Swaps in a nanobody against a Haloferax DUSAM domain

The surface this nanobody covers is a mostly helical patch on a DUSAM domain-containing protein from Haloferax. A tyrosine and several aliphatic side chains lie there alongside histidine, glutamine and residues of both charges. Every structure and binding outcome described here is computed, and none is measured.

The target, which may be one domain of the full protein: MTDAVDLPVRVRDALTAAFGDAREAIRSGDTETARECTEKASRILQHKVPPSPLKEQLKHGLAAVERTVADEPLVASEYLRLMKQLLDE

The starting nanobody: QVQLVESGGGLVQAGGSLRLSCAASRSDVSFNLMGWYRQAPGKQRELVADIFNNGNTNYADSVKGRFTIARDNAKNTAYLQMNSLKPEDTAVYYCNAASLGPGATALWGQGTQVTVSS

Co-folded model of the target and the binder:
Amino acid sequence: MTDAVDLPVRVRDALTAAFGDAREAIRSGDTETARECTEKASRILQHKVPPSPLKEQLKHGLAAVERTVADEPLVASEYLRLMKQLLDE
Amino acid sequence: QVQLVESGGGLVQAGGSLRLSCAASRSDVSFNLMGWYRQAPGKQRELVADIFNNGNTNYADSVKGRFTIARDNAKNTAYLQMNSLKPEDTAVYYCNAASLGPGATALWGQGTQVTVSS
Repeated sequence: MTDAVDLPVRVRDALTAAFGDAREAIRSGDTETARECTEKASRILQHKVPPSPLKEQLKHGLAAVERTVADEPLVASEYLRLMKQLLDE
Repeated sequence: QVQLVESGGGLVQAGGSLRLSCAASRSDVSFNLMGWYRQAPGKQRELVADIFNNGNTNYADSVKGRFTIARDNAKNTAYLQMNSLKPEDTAVYYCNAASLGPGATALWGQGTQVTVSS
């Protein structure tokens, strides 16, 4: 079982997929798709993840992706990877 | 405010070694991620290696087995040991650090030149 927050497997998988899809879009140079993926992740986070330190970290990470995806896509991709890693804890 | 200070670049013959350091200017700021990117003339900036605060690492395929990244959380410093250097490793190396805490941020160092002569 996960330690910090009891996320249903479906929620963890959906967030992981959204972060992965965003990274793929960044790799393709498709900033608009990357933003759509992170907006989807934001909605999942808002509606499916209870108040927790993990939720706050992911909120900060998604804001960081939004600030960096256009001008520093490699940095945005690293924020997304960090967020995926947090979900695997 | 926090700055990243890089050191350790220079000129080296192929097969040689260099060790890059990247120190945050304040020890009371922690980062989830520290690492290096590099950019050769006419190329896009690419990830070389990074390390998370839990010790997990990632490496570009082109440097696996030759480069080792480490961090000292007490000194808020990351190190990149570069062995078996090749002319293809010639680039400006940029340190990066990122945090997911309140006011999430990403910082870049000024870049340090690494030149590997054949």

Numbering runs sequentially along each chain and follows no antibody scheme. In the starting model, the binder's CDR3 loop lays L100 against target Y79, L82 and M83, and its backbone hydrogen bonds to target H60 and Y79. From CDR2, F52 covers target L82 and Q85, while D50 forms a salt bridge with target R81. N32 of CDR1 also meets target L82, and framework residues Y37 and W108 rest against target E78 and V75, respectively. This nanobody is the first running best, and each design is made from the running best of the moment.

Design 1 combines L33F in CDR1 with N54S and N58Y in CDR2. Predicted binding is weaker. The original residues only graze the target: L33 at target E78 and R81, N54 at target E89, and N58 at target R81. The variant cannot be placed reliably, so its new contacts are unknown, and such light original contacts do not explain the loss.

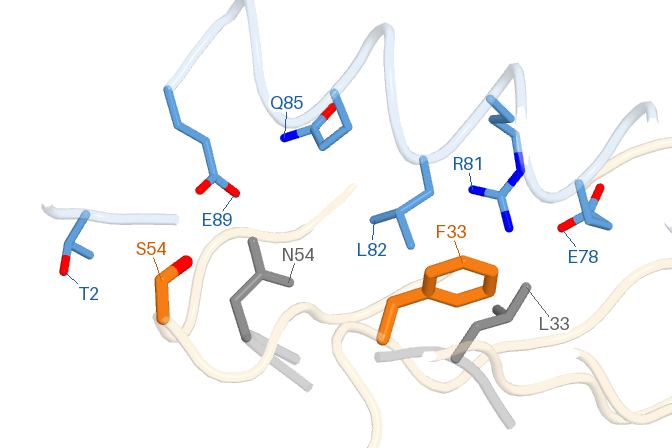
L33F and N54S near target E78, R81 and E89, with old side chains in gray, new ones in orange and target residues in blue. In every panel, a dashed line is a polar contact in that particular model; the text follows the consensus of the predictions, so the two can differ.

Design 2, with F52Q in CDR2 and A104Q in CDR3, is expected to be a weaker binder. Before the swaps, the binder's F52 ring lies over target L82 and Q85, and its small A104 sits against target H60. No dependable complex emerges afterward. Flexible, polar glutamines may fit these spots less well, though either swap could be responsible.

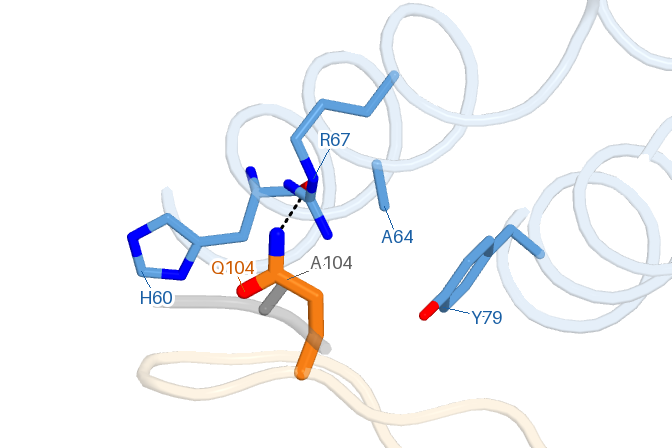
A104Q beside target H60, A64, R67 and Y79.

Design 3 pairs F52Y with the CDR3 swap P102T, and predicted binding weakens. Tyrosine adds a hydroxyl to the ring facing target L82 and Q85, while threonine replaces a proline that leans on target H60 and restricts the loop's shape. The model settles on no clear arrangement, so it cannot show which change matters.

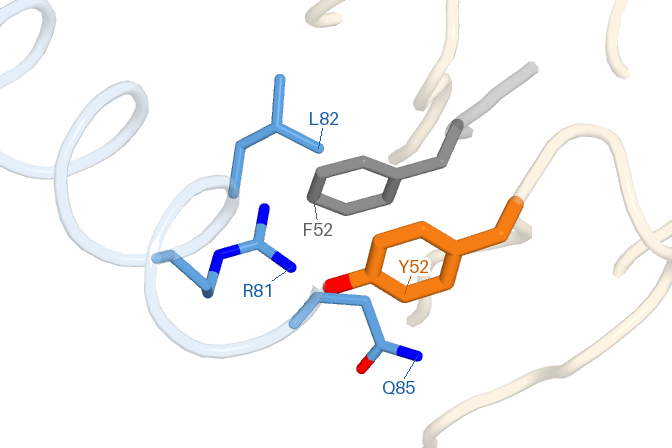
F52Y with target R81, L82 and Q85.

Design 4 carries N54D in CDR2 and G101V in CDR3. It is expected to bind more weakly. Binder N54 sits at the fringe near target E89, and the backbone of G101 hydrogen bonds to target H60. Aspartate might be repelled by the glutamate, or valine might strain a turn that glycine allows, but the variant's position is too uncertain to check either idea. The starting nanobody remains the running best.

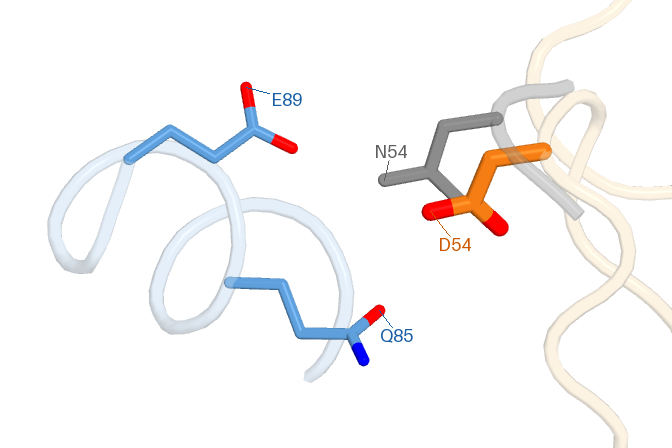
N54D near target Q85 and E89.

Design 5 introduces N32Q in CDR1 and A106F in CDR3. Predicted binding is much stronger. Binder Q32 meets target L82, as the asparagine did. The visible change is at binder position 106, where alanine reached only target Y79. Phenylalanine keeps the backbone hydrogen bond to that tyrosine and spreads its ring across target V75, E78 and Y79.

Burying more of this helix face plausibly drives the gain, although the swaps are not tested separately. The loop also gives something up: binder P102 and A104 draw back from target H60, and T105 loses its backbone hydrogen bond to target Y79. Both swaps are carried forward in the new running best.

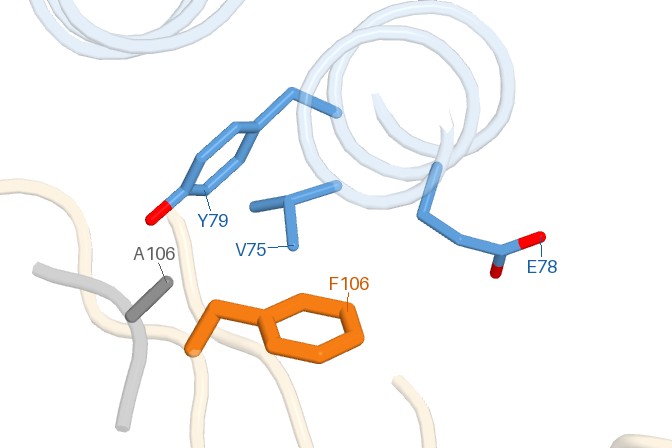
A106F alongside target V75, E78 and Y79.

Design 6 adds A98V and G101R, both in CDR3, and is expected to be a stronger binder. Where binder A98 only brushed target L82, valine fits against both that leucine and target Y79, extending the nonpolar contact. Binder G101 had by now only a faint contact with target H60, and the arginine replacing it lies along target Q57.

Nearby, binder Q32 gains a hydrogen bond to target Q57, the P102 backbone gains one to target H60, and L100 trades target M83 for target G61. The benefit may come from either swap or from this resettling of the loops. Design 6 becomes the running best.

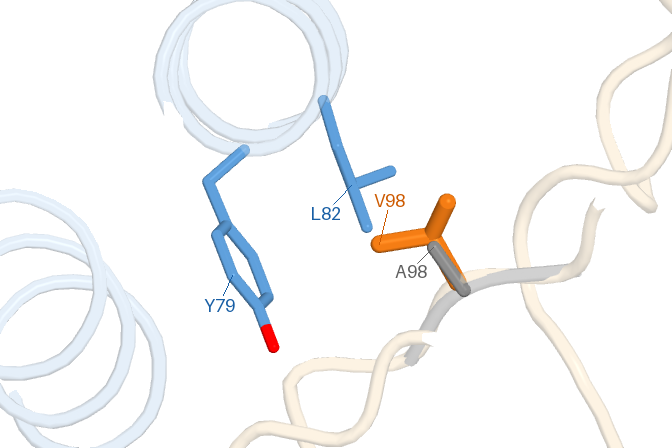
A98V next to target Y79 and L82.

Design 7 makes the swaps D50Y and F106S. Predicted binding is far weaker. Tyrosine removes the CDR2 charge that pairs with target R81, and serine removes the CDR3 ring covering target V75, E78 and Y79. No reliable complex is found. Binder D50 does sit close to the like charge of target E78, but any relief from neutralizing it appears to be outweighed.

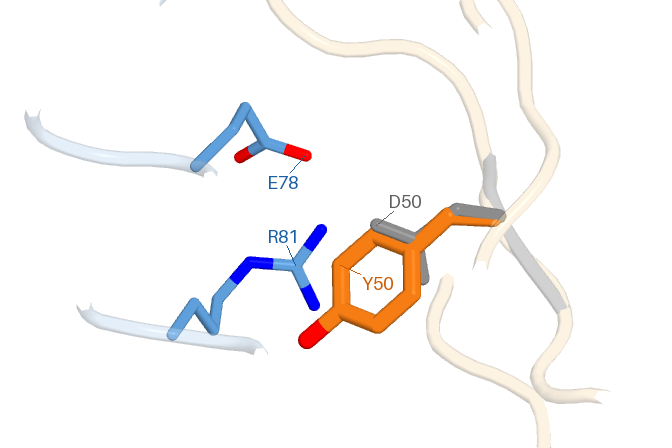
D50Y near target E78 and R81, with the variant laid onto the earlier design's pose.

With N53S in CDR2 and L100N in CDR3, design 8 is expected to be a much weaker binder. Binder N53 hardly reaches target E89, whereas L100 nestles among target Q57, G61, Y79 and L82. The variant has no trustworthy placement. Asparagine at 100 is the likelier cause, since an amide is costly to bury where it lacks hydrogen bond partners.

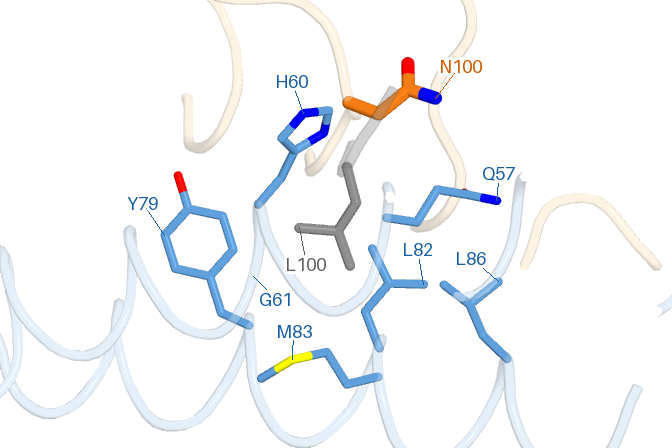
L100N overlaid on the earlier design's pose, among target Q57, H60, G61, Y79 and L82.

Design 9 combines Q32N and F106T, and predicted binding is much weaker. The shorter binder N32 still touches target L82 but no longer hydrogen bonds to target Q57. T106 makes a hydrogen bond to target Y79 without the ring's broad coverage. Binder Y37 also loses its hold on target E78, and V98 parts from target L82. A new contact between binder F52 and target R81 apparently does little to offset this loosening.

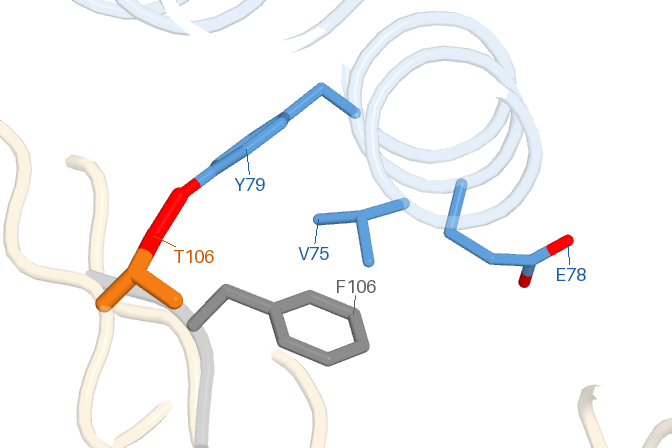
F106T with target V75, E78 and Y79.

Design 10 brings together F52E in CDR2 and N96K and F106I in CDR3. It is expected to bind far more weakly. The swaps remove the rings lying over target L82 and Q85 and over target V75, E78 and Y79. Binder N96 only skims target E78, and a lysine there could in principle offer a salt bridge, but the model yields no credible complex to show one. Isoleucine is hydrophobic, yet its branched shape may be a poor substitute for a flat ring.

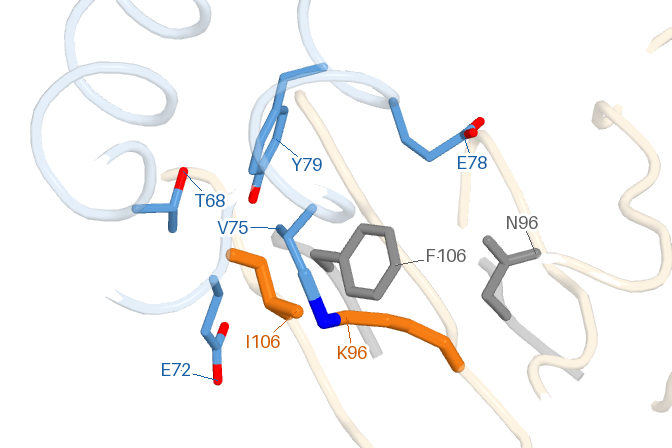
F106I and N96K near target E72, V75, E78 and Y79.

For design 11, the CDR3 swaps are S99H and A104Y, and predicted binding is much weaker. In the running best, binder S99 lightly touches target Y79 and L82, while A104 is tucked against target H60 and Y79. Both replacements are considerably larger and may crowd the interface or reshape the loop. This remains an inference, because the variant's binding geometry is unresolved.

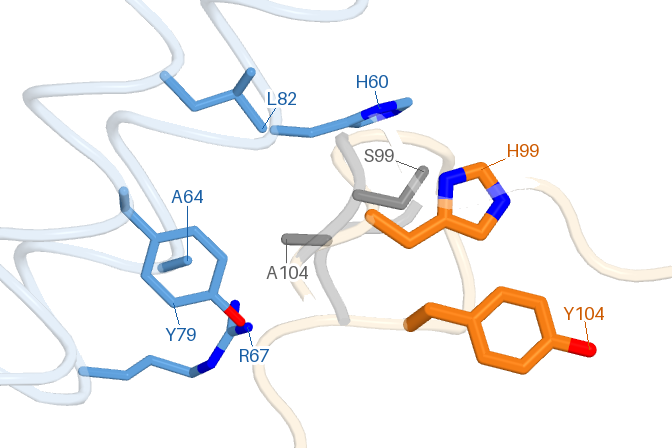
A104Y and S99H set onto the earlier design's pose, with target H60, A64, R67, Y79 and L82.

Design 12 contains Q32M, F52T and A104G, one swap in each CDR. It is expected to be a far weaker binder. Methionine cannot reproduce glutamine's hydrogen bond to target Q57, threonine offers less surface to target L82 and Q85, and glycine drops the methyl group beside target H60 and Y79. With no dependable model of the complex, the loss cannot be divided among them.

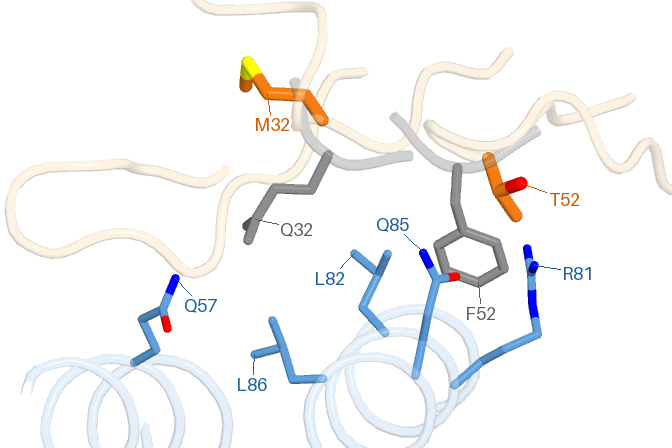
F52T and Q32M among target Q57, R81, L82 and Q85.

Design 13 tries V98I and F106A in CDR3. Predicted binding is much weaker. Binder I98 keeps valine's contacts with target Y79 and L82 and adds target E78, but A106 scarcely reaches target V75 and Y79. Along the loop, binder L100 loses its backbone hydrogen bond to target H60 and its contact with target G61, and R101 leaves target Q57. Binder L33, Y37 and F52 pick up contacts with target E78, L74 and R81, respectively, but these seem not to compensate for a less well seated CDR3.

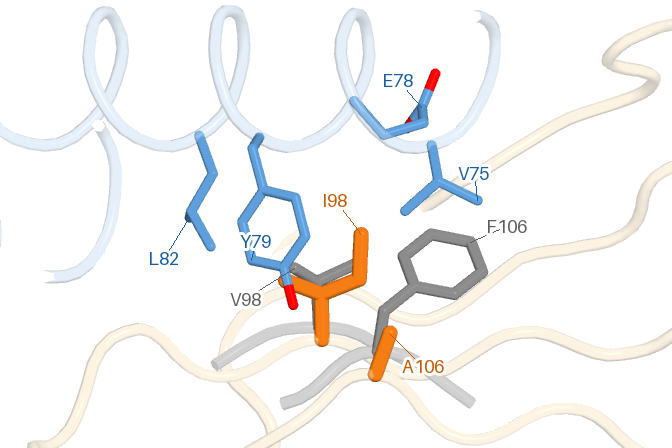
V98I and F106A facing target V75, E78, Y79 and L82.

Q32L and F106S make up design 14, which is expected to be a much weaker binder. Leucine might suit target L82, but its side chain cannot hydrogen bond to target Q57. Serine is too small to span target V75, E78 and Y79. As with the other F106S variant, no clear bound arrangement emerges, which points toward the missing ring without isolating it. Design 6 is still the running best.

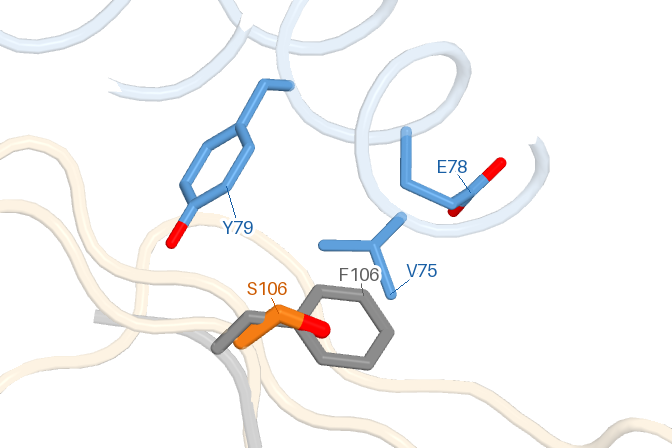
F106S superimposed on the earlier design's pose, beside target V75, E78 and Y79.

Design 15 combines N58D in CDR2 with S99T and P102G in CDR3. Predicted binding is stronger. Binder N58 only grazed target R81, whereas aspartate lies against it and forms a salt bridge. The binder's F52 ring also closes in on that arginine.

In CDR3, T99 stays marginal, just brushing target L82. G102 gives up proline's backbone hydrogen bond to target H60, but neighboring G103 takes over that role, and binder L100 now rests against the histidine. The added charge pairing is an appealing explanation, though the loop adjustment may contribute as well. All three swaps pass into the running best.

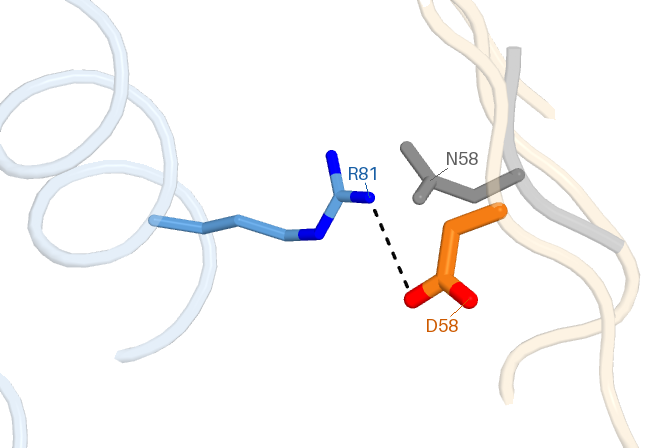
N58D beside target R81.

Design 16 makes the CDR3 swaps V98Y and T99S, and is expected to bind much more weakly. Binder Y98 hydrogen bonds to the side chain and backbone of target E78 and still meets target L82, but loses valine's contact with target Y79. S99 remains peripheral, and binder D58 sits less snugly against target R81. These changes do not clearly explain so large a drop. Tyrosine may be too bulky here, and new hydrogen bonds need not repay the cost of stripping water from polar groups.

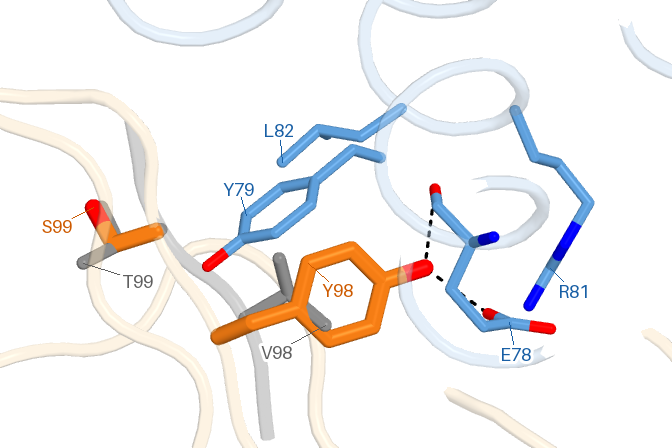
V98Y and T99S with target E78, Y79, R81 and L82.

In design 17, CDR3 receives L100G and F106L, and predicted binding is far weaker. Glycine deletes the side chain that sits among target Q57, H60, G61, Y79 and L82. Leucine at binder position 106 stays nonpolar but presents less flat surface to target V75, E78 and Y79. The complex can no longer be modelled with confidence, as might follow from trimming both anchors at once.

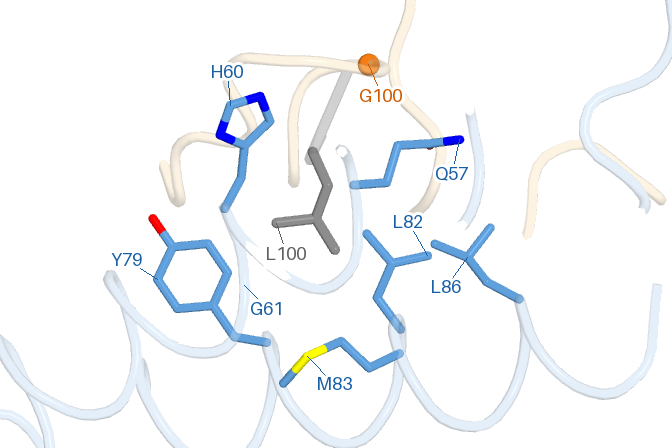
L100G laid onto the earlier design's pose, among target Q57, H60, G61, Y79 and L82.

Design 18, carrying Q32H and L100H, is expected to be a much weaker binder. The original glutamine hydrogen bonds to target Q57, and both it and the leucine touch target L82. Rigid, polar histidine rings may fit this shared space poorly, although the prediction gives no reliable view of where they would sit.

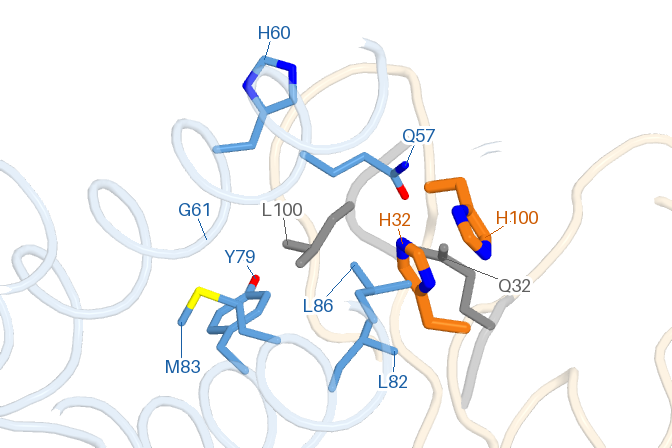
L100H and Q32H near target Q57, H60, Y79 and L82.

Design 19 changes CDR2 with D50E and F52N. Predicted binding is about the same. Binder E50 preserves both the salt bridge to target R81 and the closeness to the like charge of target E78. N52 exchanges the ring's contacts with target R81, L82 and Q85 for a hydrogen bond to that glutamine. An aromatic residue at binder position 52 therefore looks dispensable, at least alongside E50, which cautions against blaming earlier losses on that position alone. The running best is unchanged.

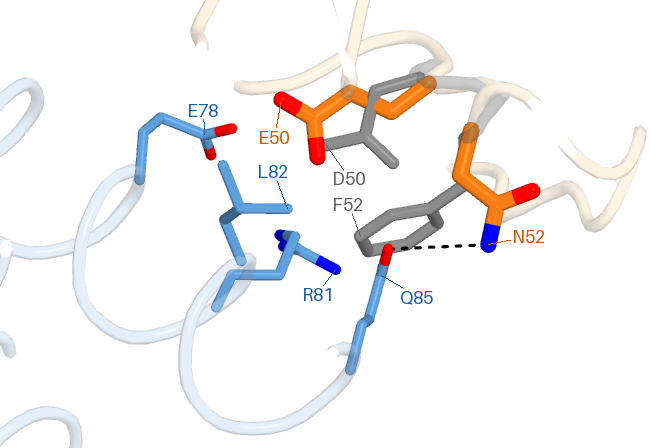
F52N and D50E with target E78, R81, L82 and Q85.

The best design overall is design 15, which carries N32Q, N58D, A98V, S99T, G101R, P102G and A106F. It is expected to be a much stronger binder than the starting nanobody, and its interface is modelled with confidence. In that model, binder R101 also forms a salt bridge with target D3, and framework residues Y37 and R45 lie against target L74.

Its sequence: QVQLVESGGGLVQAGGSLRLSCAASRSDVSFQLMGWYRQAPGKQRELVADIFNNGNTDYADSVKGRFTIARDNAKNTAYLQMNSLKPEDTAVYYCNAVTLRGGATFLWGQGTQVTVSS

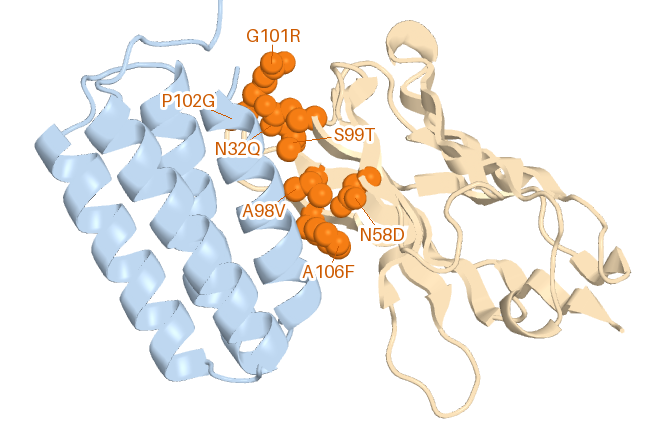
The whole final complex, with the target in pale blue, the binder in pale orange and side chains that differ from the start as orange spheres.

The predictions favor a binder whose CDR3 covers the target's V75, Y79 and L82 with well-fitted nonpolar side chains: a flat phenylalanine at 106, a leucine at 100 and a compact valine at 98. Framework Y37 and W108 extend that cover over target L74, E78 and V75. Around this core, they favor a glutamine at binder position 32 that reaches target Q57, acidic residues at 50 and 58 for target R81, and an arginine at 101 near target Q57 and D3. Small residues at binder positions 102 to 104 suit a loop whose backbone hydrogen bonds to target H60. Binder position 52 can meet target Q85 with phenylalanine or, alongside E50, with asparagine.

The predictions disfavor shrinking the binder's F106, replacing L100 with glycine or a polar residue, and putting bulky rings at 98, 99 or 104. Extra hydrogen bonds or peripheral contacts do not appear to make up for a disturbed core. Because every design changes more than one residue, these preferences are inferred from combinations of swaps, with the most consistent support for keeping F106 and L100.